Recognition of Azotobacter vinelandii rubredoxin by an antibody Fv

The target is rubredoxin from Azotobacter vinelandii: MSARFEGSYLGDATRLADDAVLECKICWQRYDPAEGDPVWQIPPGTPFAALPAHWRCPRCDGDREQFMVVDG

The starting binder is a pair of antibody variable domains: VH: QVQLQQSGPRLVRPSQTLSLTCAISGDSVSNTDVSWSWIRQSPSRGLEWLGRTGYNYRWTNDYAVSVKSRITVNPDTSRNQFTLQLNSVTPEDTALYYCARLGFGKKRPPFEYWGQGTLVTVSS VL: QSALTQPASVSGSPGQSITISCTGTSSDVGRNSDVSWYQQHPDKAPKVLLYDDSRRASGVSSRFSGSKSGNTASLTISGLQAEDQADYHCSSFGGGDSRVFGGGTKLTVL

Structure prediction before any mutation:
Amino acid sequence: MSARFEGSYLGDATRLADDAVLECKICWQRYDPAEGDPVWQIPPGTPFAALPAHWRCPRCDGDREQFMVVDG
Amino acid sequence: QVQLQQSGPRLVRPSQTLSLTCAISGDSVSNTDVSWSWIRQSPSRGLEWLGRTGYNYRWTNDYAVSVKSRITVNPDTSRNQFTLQLNSVTPEDTALYYCARLGFGKKRPPFEYWGQGTLVTVSS
Amino acid sequence: QSALTQPASVSGSPGQSITISCTGTSSDVGRNSDVSWYQQHPDKAPKVLLYDDSRRASGVSSRFSGSKSGNTASLTISGLQAEDQADYHCSSFGGGDSRVFGGGTKLTVL
């Protein structure tokens, strides 16, 4: 089931729950806080809002605004 | 070697549905490192991406805004192929239609593999 | 109107270098390192030359190079040969739509 809300936070990550899972709209790579991001050395438990400002999709290099919340 | 083989009718009447098929060999339609696109080409519009299907965690479709209300792209895992359906066609849909594989990551160039093309004419 | 602007035609003589531009916006060409370039001979499907702005696809001659400055990507072909006569297309992620193409450039080798 695809996400109903467009998932865009429009650069305001403070509107996201700490455990929100997001998905790149270009390549569908997910960011799951429970897993973190080993490519960027982001430890498990890191909310999306806490990612470095210059973080990009580890698969396709899309920027943070390409990510949408997965409604799962 | 990845190859994409297209099939489908070349003449479609206005208001009908354009249907094309792209059969895949040398890869799987469910390969998570790629997605599968339809692209068309006309003298007036050049190359125009229409939509895609792909599998990662689930099947996902993305469609160009210009055709979003009329298009469906479906995978068929049992036949290792994917299809285009474009409803309610008009003469403006006359074009050379291609299927193509959109790769992700540094080892898979975008649109590296293309079908042979199918010229579809929409006319009474 | 295509989303990315390319010159309609360019020309050059064998042995010369030419450059084809692809101009978009900060939302597409200028946003990521994802510009790709395609060569298309008459009655053939496009063939990928470059991707990720400047990376050559397998088997593509080093005569083809890519660069980008701001919102304009460039394809440079050095040492022009007769077989380089073709149409050239650029592509990038287009924000709202997943992919966009330039209008294409016809290269004539005189």

The structures and effects on binding described here are estimates from computer modelling, not measurements. Numbering runs sequentially along each chain. Binder residues carry the prefix H: or L: for the heavy or light chain, and target residues have no prefix.

The site consists largely of two target segments, Glu23 to Arg30 and Arg56 to Gln66. In the starting complex, Trp28 lies against H:Ser35, H:Arg52, H:Asn56, H:Thr60 and H:Phe104, while Arg59 forms a salt bridge with H:Asp33 and a hydrogen bond with the backbone of H:Thr32. H:Arg58 pairs with Glu23. From the light chain, L:Phe93 rests on Ile26 and Gln66, L:Arg31 pairs with Asp63, and L:Asn32 reaches Arg56. Each variant is made from the best design so far and compared with it, and its edits are carried forward only if it ranks higher.

The first variant, L:N32W, replaces the CDR-L1 asparagine that hydrogen-bonds to Arg56. In the prediction it looks like a probable step backward. The tryptophan only grazes Arg56, Asp61 to Asp63, and Gln66. Although the heavy chain picks up contacts elsewhere, the large ring seems to offer too little packing to repay the lost hydrogen bond.

L:N32I exchanges the same Arg56 partner for a branched aliphatic residue. The predicted hold on the target is neither tighter nor looser. The isoleucine finds no lasting contact and L:Arg31 loses its salt bridge to Asp63, but new hydrogen bonds from H:Asn56 and H:Tyr57 may compensate.

Hold on to the distinction between a side chain's own contacts and those that change around it, since an edit can alter both.

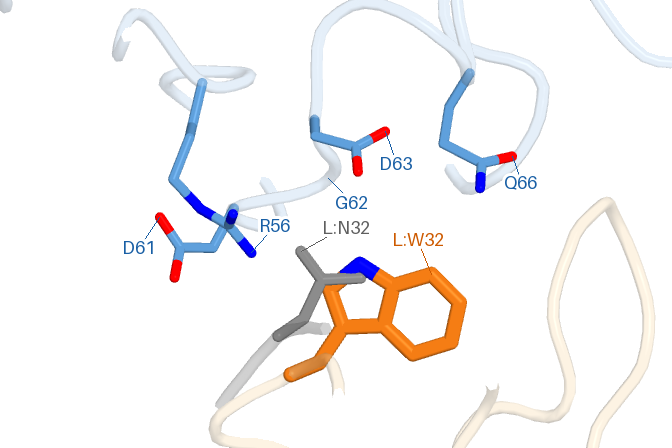
L:N32W near Arg56, Asp61, Asp63 and Gln66, with the old side chain in gray, the new one in orange and target residues in blue. The close-ups each come from a single predicted structure, whose polar contacts are dashed; a bond that most other predictions lack is treated as absent in the text.



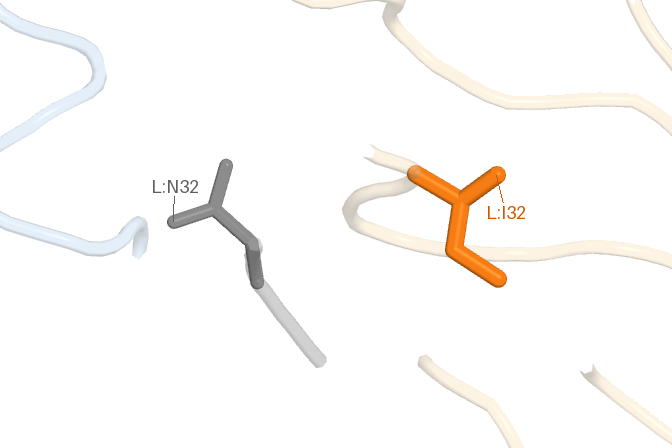
L:N32I, with the old binder overlaid on the new pose and no target residue near enough to draw.

L:N32L puts leucine in place of that hydrogen-bonding amide. Following this edit, the binder is expected to bind about as tightly as before. The leucine brushes Arg56, Asp61 and Asp63, and a new backbone hydrogen bond between H:Gly105 and Arg59 may offset the one given up.

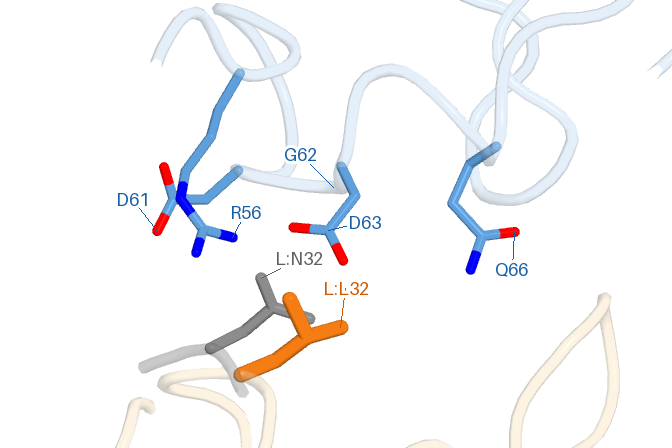
L:N32L near Arg56, Asp61, Asp63 and Gln66.

H:F104Y adds a hydroxyl to the CDR-H3 ring that lies against Cys27, Trp28 and Arg59. The result is a weaker predicted binder than the best design so far. The complex cannot be placed with confidence, so contacts offer no explanation. One possibility is that this spot has no room for a longer aromatic side chain.

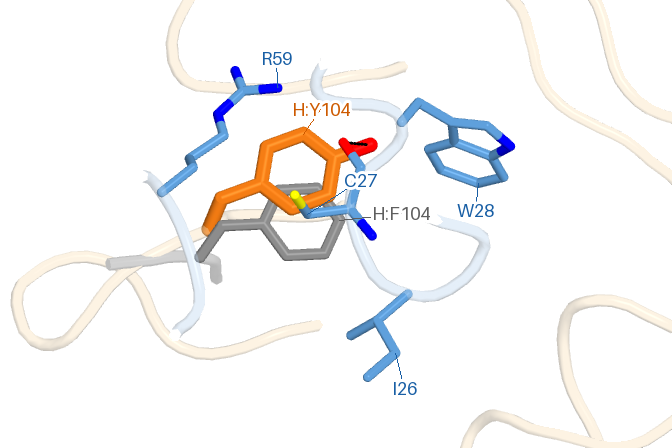
H:F104Y with Ile26, Cys27, Trp28 and Arg59.

The next variant combines H:R52Y, H:G54Y and L:R31N. H:Arg52 hydrogen-bonds to the backbone of Lys25 and Ile26 and flanks Trp28, which H:Gly54 just reaches. L:Arg31 pairs with Asp63 and bonds through its backbone to Arg56. This variant is predicted to bind far worse, and no reliable pose emerges. Losing the arginines' polar contacts or crowding Trp28 could each be responsible, but the edits cannot be judged separately.

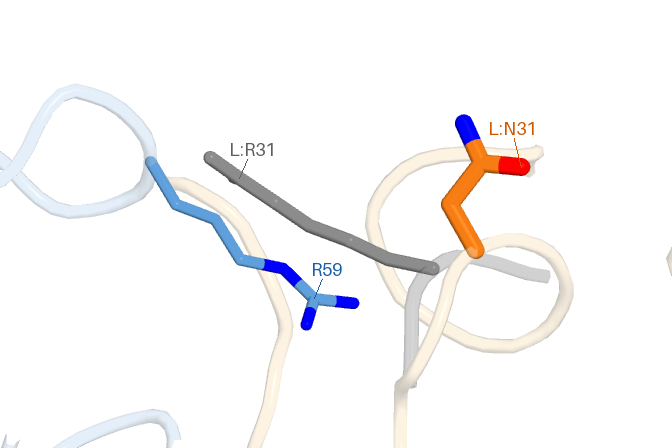
L:R31N with Arg59, the old binder overlaid on the new pose.

L:N32Q lengthens the side chain that bonds to Arg56 by one methylene. The computed verdict on binding is favorable, and this becomes the best design so far. The glutamine lies lightly against Ile26, Arg56, Cys60 to Asp63, and Gln66. Such faint contacts do not explain the gain, though a longer, flexible amide plausibly suits this polar loop.

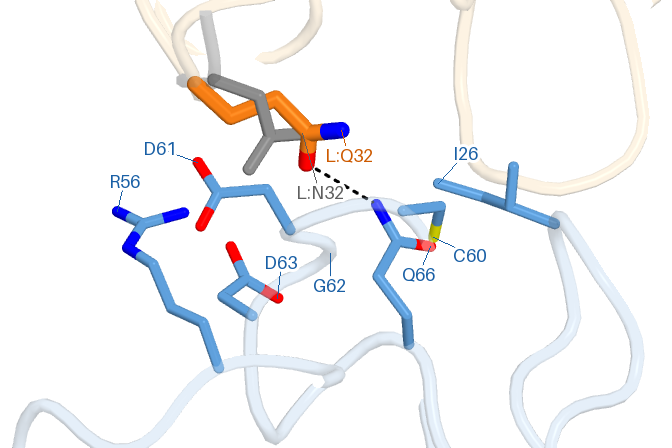
L:N32Q among Ile26, Arg56, Cys60 to Asp63, and Gln66.

H:F104N substitutes a small amide for the ring, which now covers Ile26, Cys27, Trp28 and Arg59. In the prediction it looks like an even trade. The asparagine retains contact with Cys27 alone, while H:Lys106 gains a backbone hydrogen bond to Arg59 and leans on Asp61. The neighboring part of the loop apparently makes up for the missing ring.

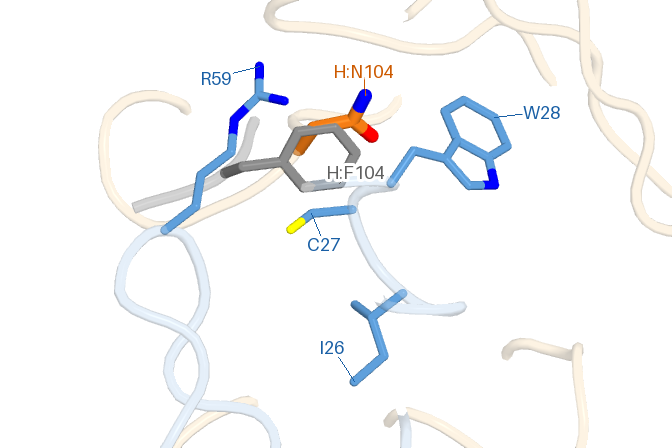
H:F104N with Ile26, Cys27, Trp28 and Arg59.

H:T60R changes a CDR-H2 threonine that borders Trp28. The modelled grip on the target is essentially unchanged. The arginine stays against Trp28 and forms a salt bridge with Glu23, but H:Arg58 loses its own bridge to that glutamate, and the new charge sits near Arg30. One ion pair seems simply to replace another.

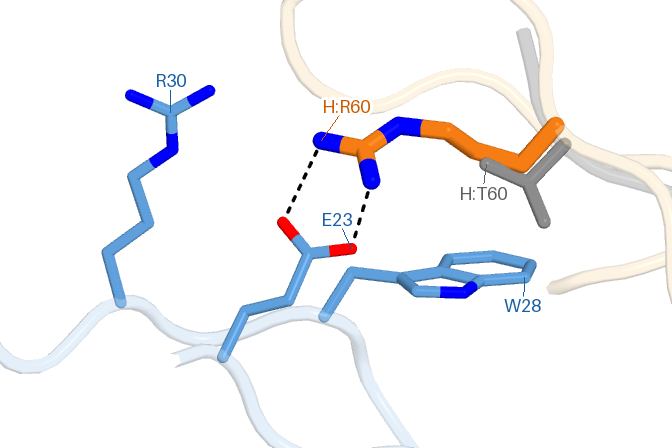
H:T60R with Glu23, Trp28 and Arg30.

Another variant joins H:T60R to H:N56F and H:G105I. H:Thr60 and H:Asn56 both touch Trp28, the latter also bonding to its backbone, and H:Gly105 grazes Arg59. With these edits the binder is expected to bind more tightly, and all three are carried forward. H:Phe56 lies against Trp28 and Arg59, H:Arg60 takes over Glu23, and H:Lys106 settles along Arg59 to Asp61, although H:Ile105 has no persistent partner. An aromatic ring suits both indole and guanidinium neighbors, and replacing glycine may stiffen CDR-H3, but neither effect is isolated.

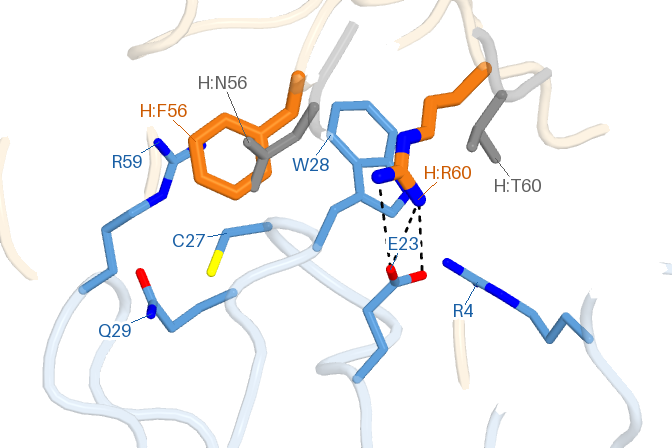
H:N56F and H:T60R with Glu23, Trp28, Arg59 and nearby target residues.

H:K107G, L:R31Y and L:Q32L are made together. H:Lys107 has no regular target contact, L:Arg31 pairs with Asp63, and L:Gln32 now hydrogen-bonds to the backbone of Asp61 and Asp63. The predicted binding is comparable to that of the best design so far. L:Tyr31 hydrogen-bonds to Asp63, while the glycine and leucine stay disengaged. A new bond from H:Asp62 to Trp28 may help balance the losses.

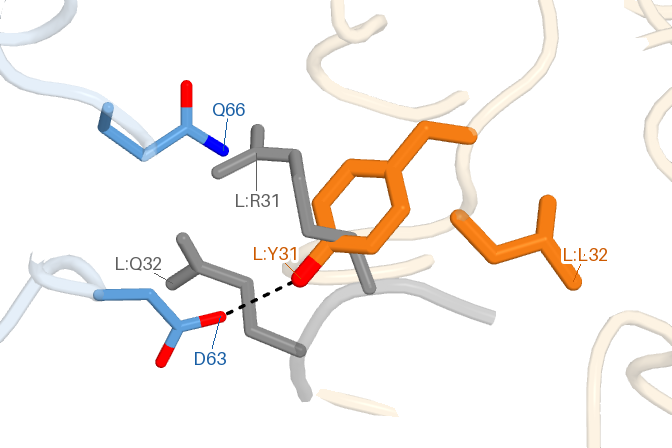
L:R31Y and L:Q32L with Asp63 and Gln66, the old binder overlaid on the new pose.

H:S35A, H:F104N and L:Q32L alter, respectively, a serine beside Trp28, the ring over Ile26 to Trp28, and the amide bonded to Asp61 and Asp63. This variant is computed to bind worse. The pose shifts, the alanine scarcely reaches Trp28, neither the asparagine nor the leucine holds a contact, and H:Lys106 loses its packing along Arg59 to Asp61. Edits tolerated in other settings may become costly when several supports go at once.

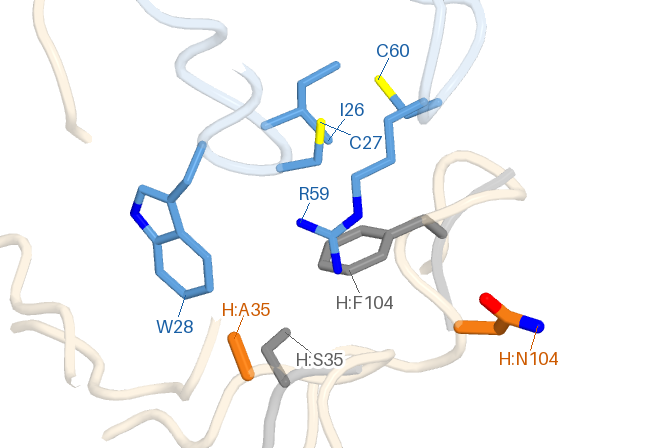
H:F104N and H:S35A with Ile26, Cys27, Trp28, Arg59 and Cys60.

H:R60D, L:R31H and L:Q32N replace the arginines paired with Glu23 and Asp63, along with the glutamine bonded to the target backbone. The computed verdict is strongly unfavorable. No dependable pose is available to inspect. Electrostatics is a reasonable suspect, since the variant removes positive partners from acidic residues and puts a carboxylate at the position that faced Glu23.

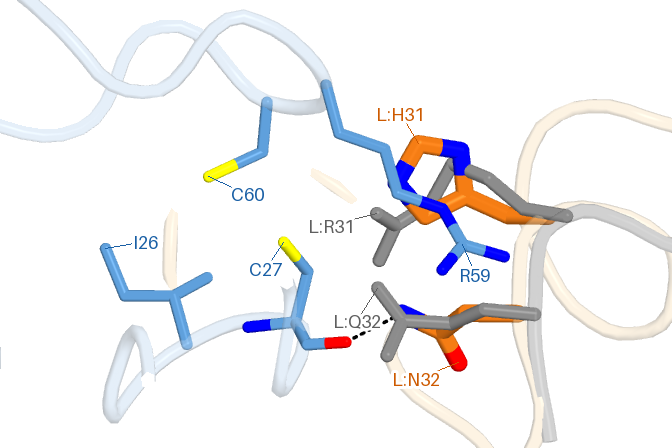
L:Q32N and L:R31H with Ile26, Cys27, Arg59 and Cys60, the old binder overlaid on the new pose.

L:Q32I changes only the glutamine that bonds to the backbone of Asp61 and Asp63. In the prediction it looks like a step backward. The isoleucine makes no stable contact, the pose moves, and H:Lys106 no longer rests on Arg59 and Cys60. A hydrocarbon side chain cannot replace the amide's hydrogen bonds, which probably help position this design.

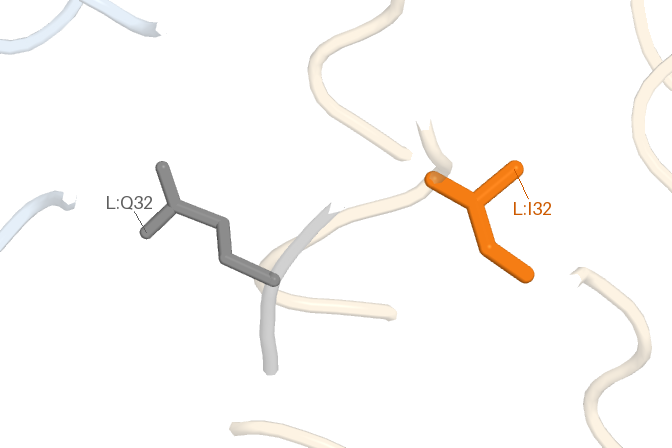
L:Q32I, with the old binder overlaid on the new pose and no target residue near enough to draw.

L:Q32I is next combined with H:F104L and L:R99W. Besides the backbone-binding glutamine, this changes the ring on Ile26, Cys27 and Trp28 and a CDR-L3 arginine with no settled partner. The predicted hold is tighter, and the variant becomes the best design so far. H:Leu104 preserves the ring's contacts, L:Trp99 meets Ile26, and L:Ile32 remains free. Nearby, L:Phe93 gains Lys25 and Gln66, and L:Asp97 pairs with Lys25. Because L:Q32I alone is unfavorable, the benefit presumably involves one or both of its companions, perhaps through better nonpolar packing around Ile26.

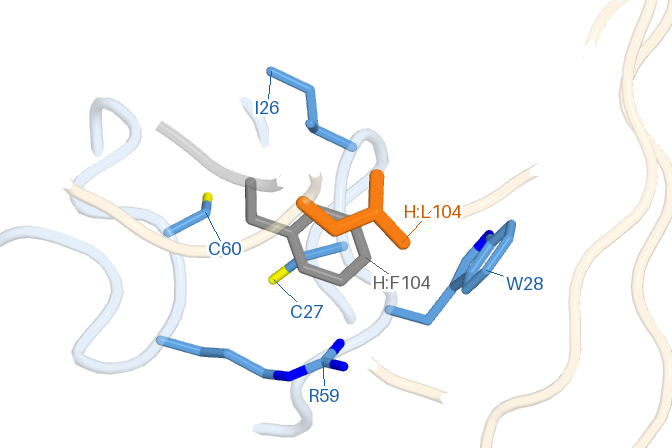
H:F104L with Ile26, Cys27, Trp28, Arg59 and Cys60.

H:S35A, made alone, removes the hydroxyl from the serine beside Trp28. Following this edit, binding is expected to be about as tight as before. The alanine only skims Trp28, H:Asp62 gains a hydrogen bond to that residue, and H:Asp33 loses its bridge to Arg59. The hydroxyl appears dispensable here.

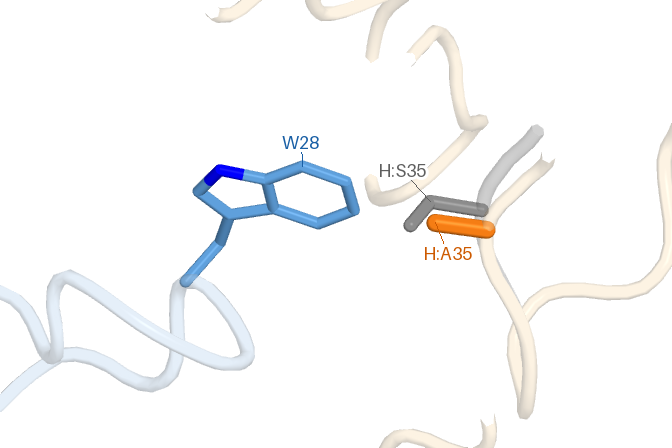
H:S35A beside Trp28.

H:F56Y, H:K107G and L:I32L change the ring against Trp28 and Arg59 and two residues without firm contacts. The result is a binder of comparable predicted strength. H:Tyr56 keeps the packing and adds a hydrogen bond to Gln29, while L:Leu32 meets Asp63 and Glu65 and bonds through its backbone to Gln66. Asp61 gains a salt bridge with H:Lys106 but also lies near L:Asp34, a repulsion that may cancel some of the benefit.

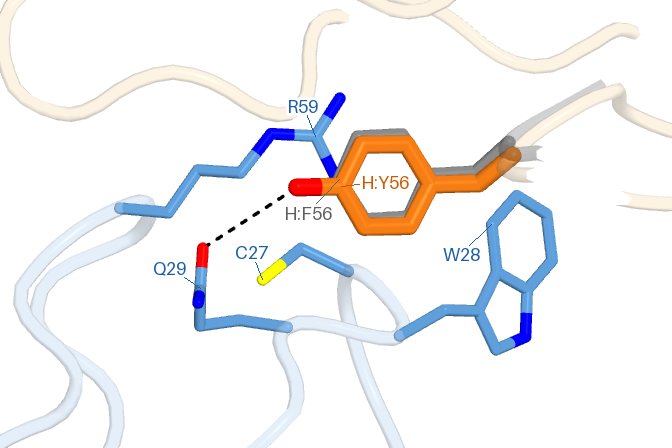
H:F56Y with Cys27, Trp28, Gln29 and Arg59.

L:D34S neutralizes that CDR-L1 aspartate, which has no sustained target contact in the best design so far. This variant is predicted to bind better, and the edit is kept. The serine itself merely brushes Arg56, but L:Ile32 now lies against Asp63 and Glu65, with a backbone hydrogen bond to Gln66. Removing a negative charge probably lets the loop settle against this acidic stretch.

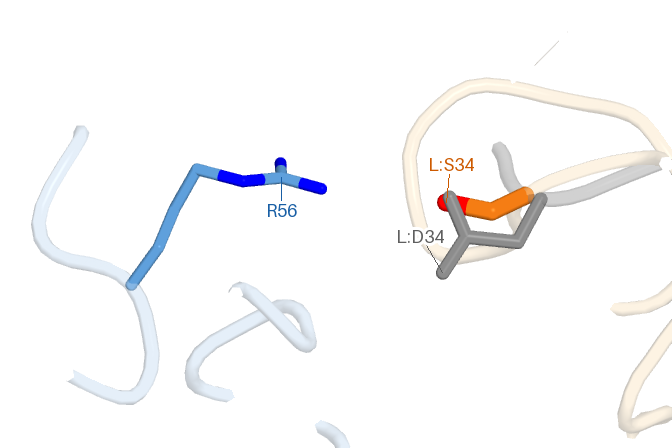
L:D34S near Arg56.

H:D33Y replaces the CDR-H1 aspartate that forms a salt bridge with Arg59. The computed verdict is neutral. The tyrosine makes only glancing contact with Arg59, while H:Lys106 gains Cys60 and L:Asp97 gains Phe5. Either these contacts compensate or the bridge contributes little.

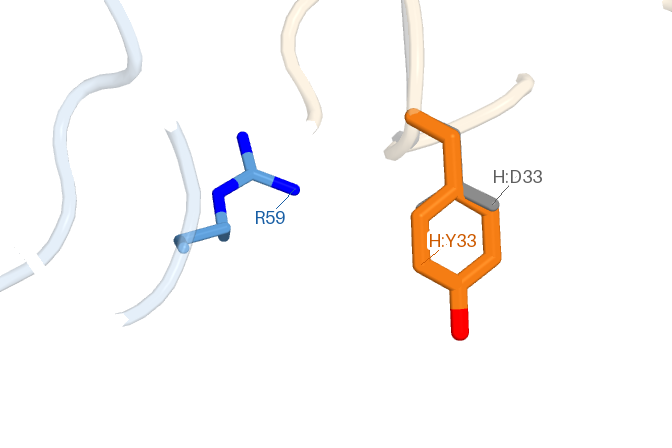
H:D33Y beside Arg59.

H:F56L, H:L104F and L:R31Y alter the ring on Trp28 and Arg59, the leucine on Cys27 and Trp28, and an arginine now paired with both Asp63 and Glu65. In the prediction this looks like a setback. H:Leu56 keeps the same neighbors, H:Phe104 lies on Ile26, Cys27 and Cys60 but not Trp28, and L:Tyr31 hydrogen-bonds to Glu65. H:Lys106 trades its backbone bond with Arg59 for a bond to the backbone of Pro58. Lost ion pairs and thinner coverage of Trp28 are plausible causes, though no single edit can be blamed.

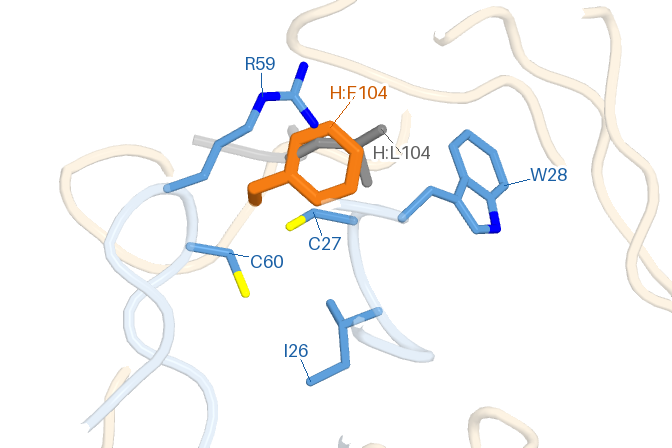
H:L104F with Ile26, Cys27, Trp28, Arg59 and Cys60.

The best design overall is the variant that adds L:D34S. It differs from the start by H:N56F, H:T60R, H:F104L, H:G105I, L:N32I, L:D34S and L:R99W, and is predicted to bind far better, with a confidently modelled interface.

Its sequence is: VH: QVQLQQSGPRLVRPSQTLSLTCAISGDSVSNTDVSWSWIRQSPSRGLEWLGRTGYFYRWRNDYAVSVKSRITVNPDTSRNQFTLQLNSVTPEDTALYYCARLGLIKKRPPFEYWGQGTLVTVSS VL: QSALTQPASVSGSPGQSITISCTGTSSDVGRISSVSWYQQHPDKAPKVLLYDDSRRASGVSSRFSGSKSGNTASLTISGLQAEDQADYHCSSFGGGDSWVFGGGTKLTVL

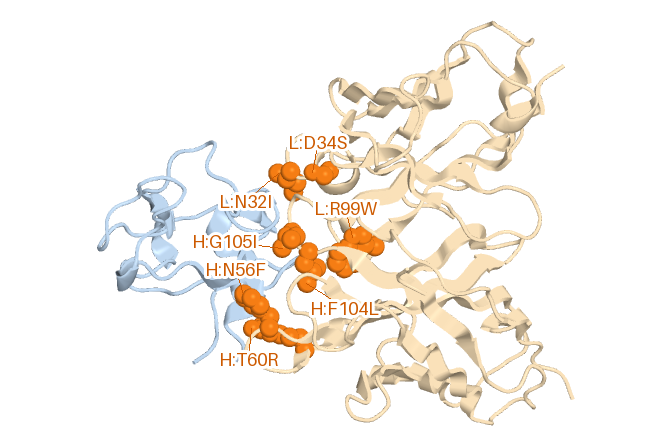
The final complex, with the target in pale blue, the binder in pale orange and side chains that differ from the start as orange spheres.

The predictions favor a binder that encloses Trp28 and covers the neighboring Ile26 and Cys27. In the best design this takes an aromatic ring at H:56, leucine at H:104 and phenylalanine at L:93, with H:Arg52 bonded to the target backbone and H:Arg60 paired with Glu23. H:Ile105 and H:Lys106 lie along the Arg59 loop, and L:Asp97 pairs with Lys25. Tryptophan at L:99 belongs to a favorable combination, although its contact with Ile26 does not persist in the final complex. Much of this evidence comes from grouped edits, so it supports the arrangement more firmly than any one residue.

Opposite Asp61, Asp63 and Glu65, the predictions favor a neutral serine over aspartate at L:34, and the best design retains arginine at L:31. The choice at L:32 depends on context: glutamine does best among single edits, while isoleucine serves once the surrounding packing changes. H:33 and H:35 each tolerate the substitution tried alone. The changes to avoid are tyrosine at H:104, probably tryptophan at L:32, and combinations that remove several interface arginines or loosen the contacts with Trp28 and the acidic stretch together.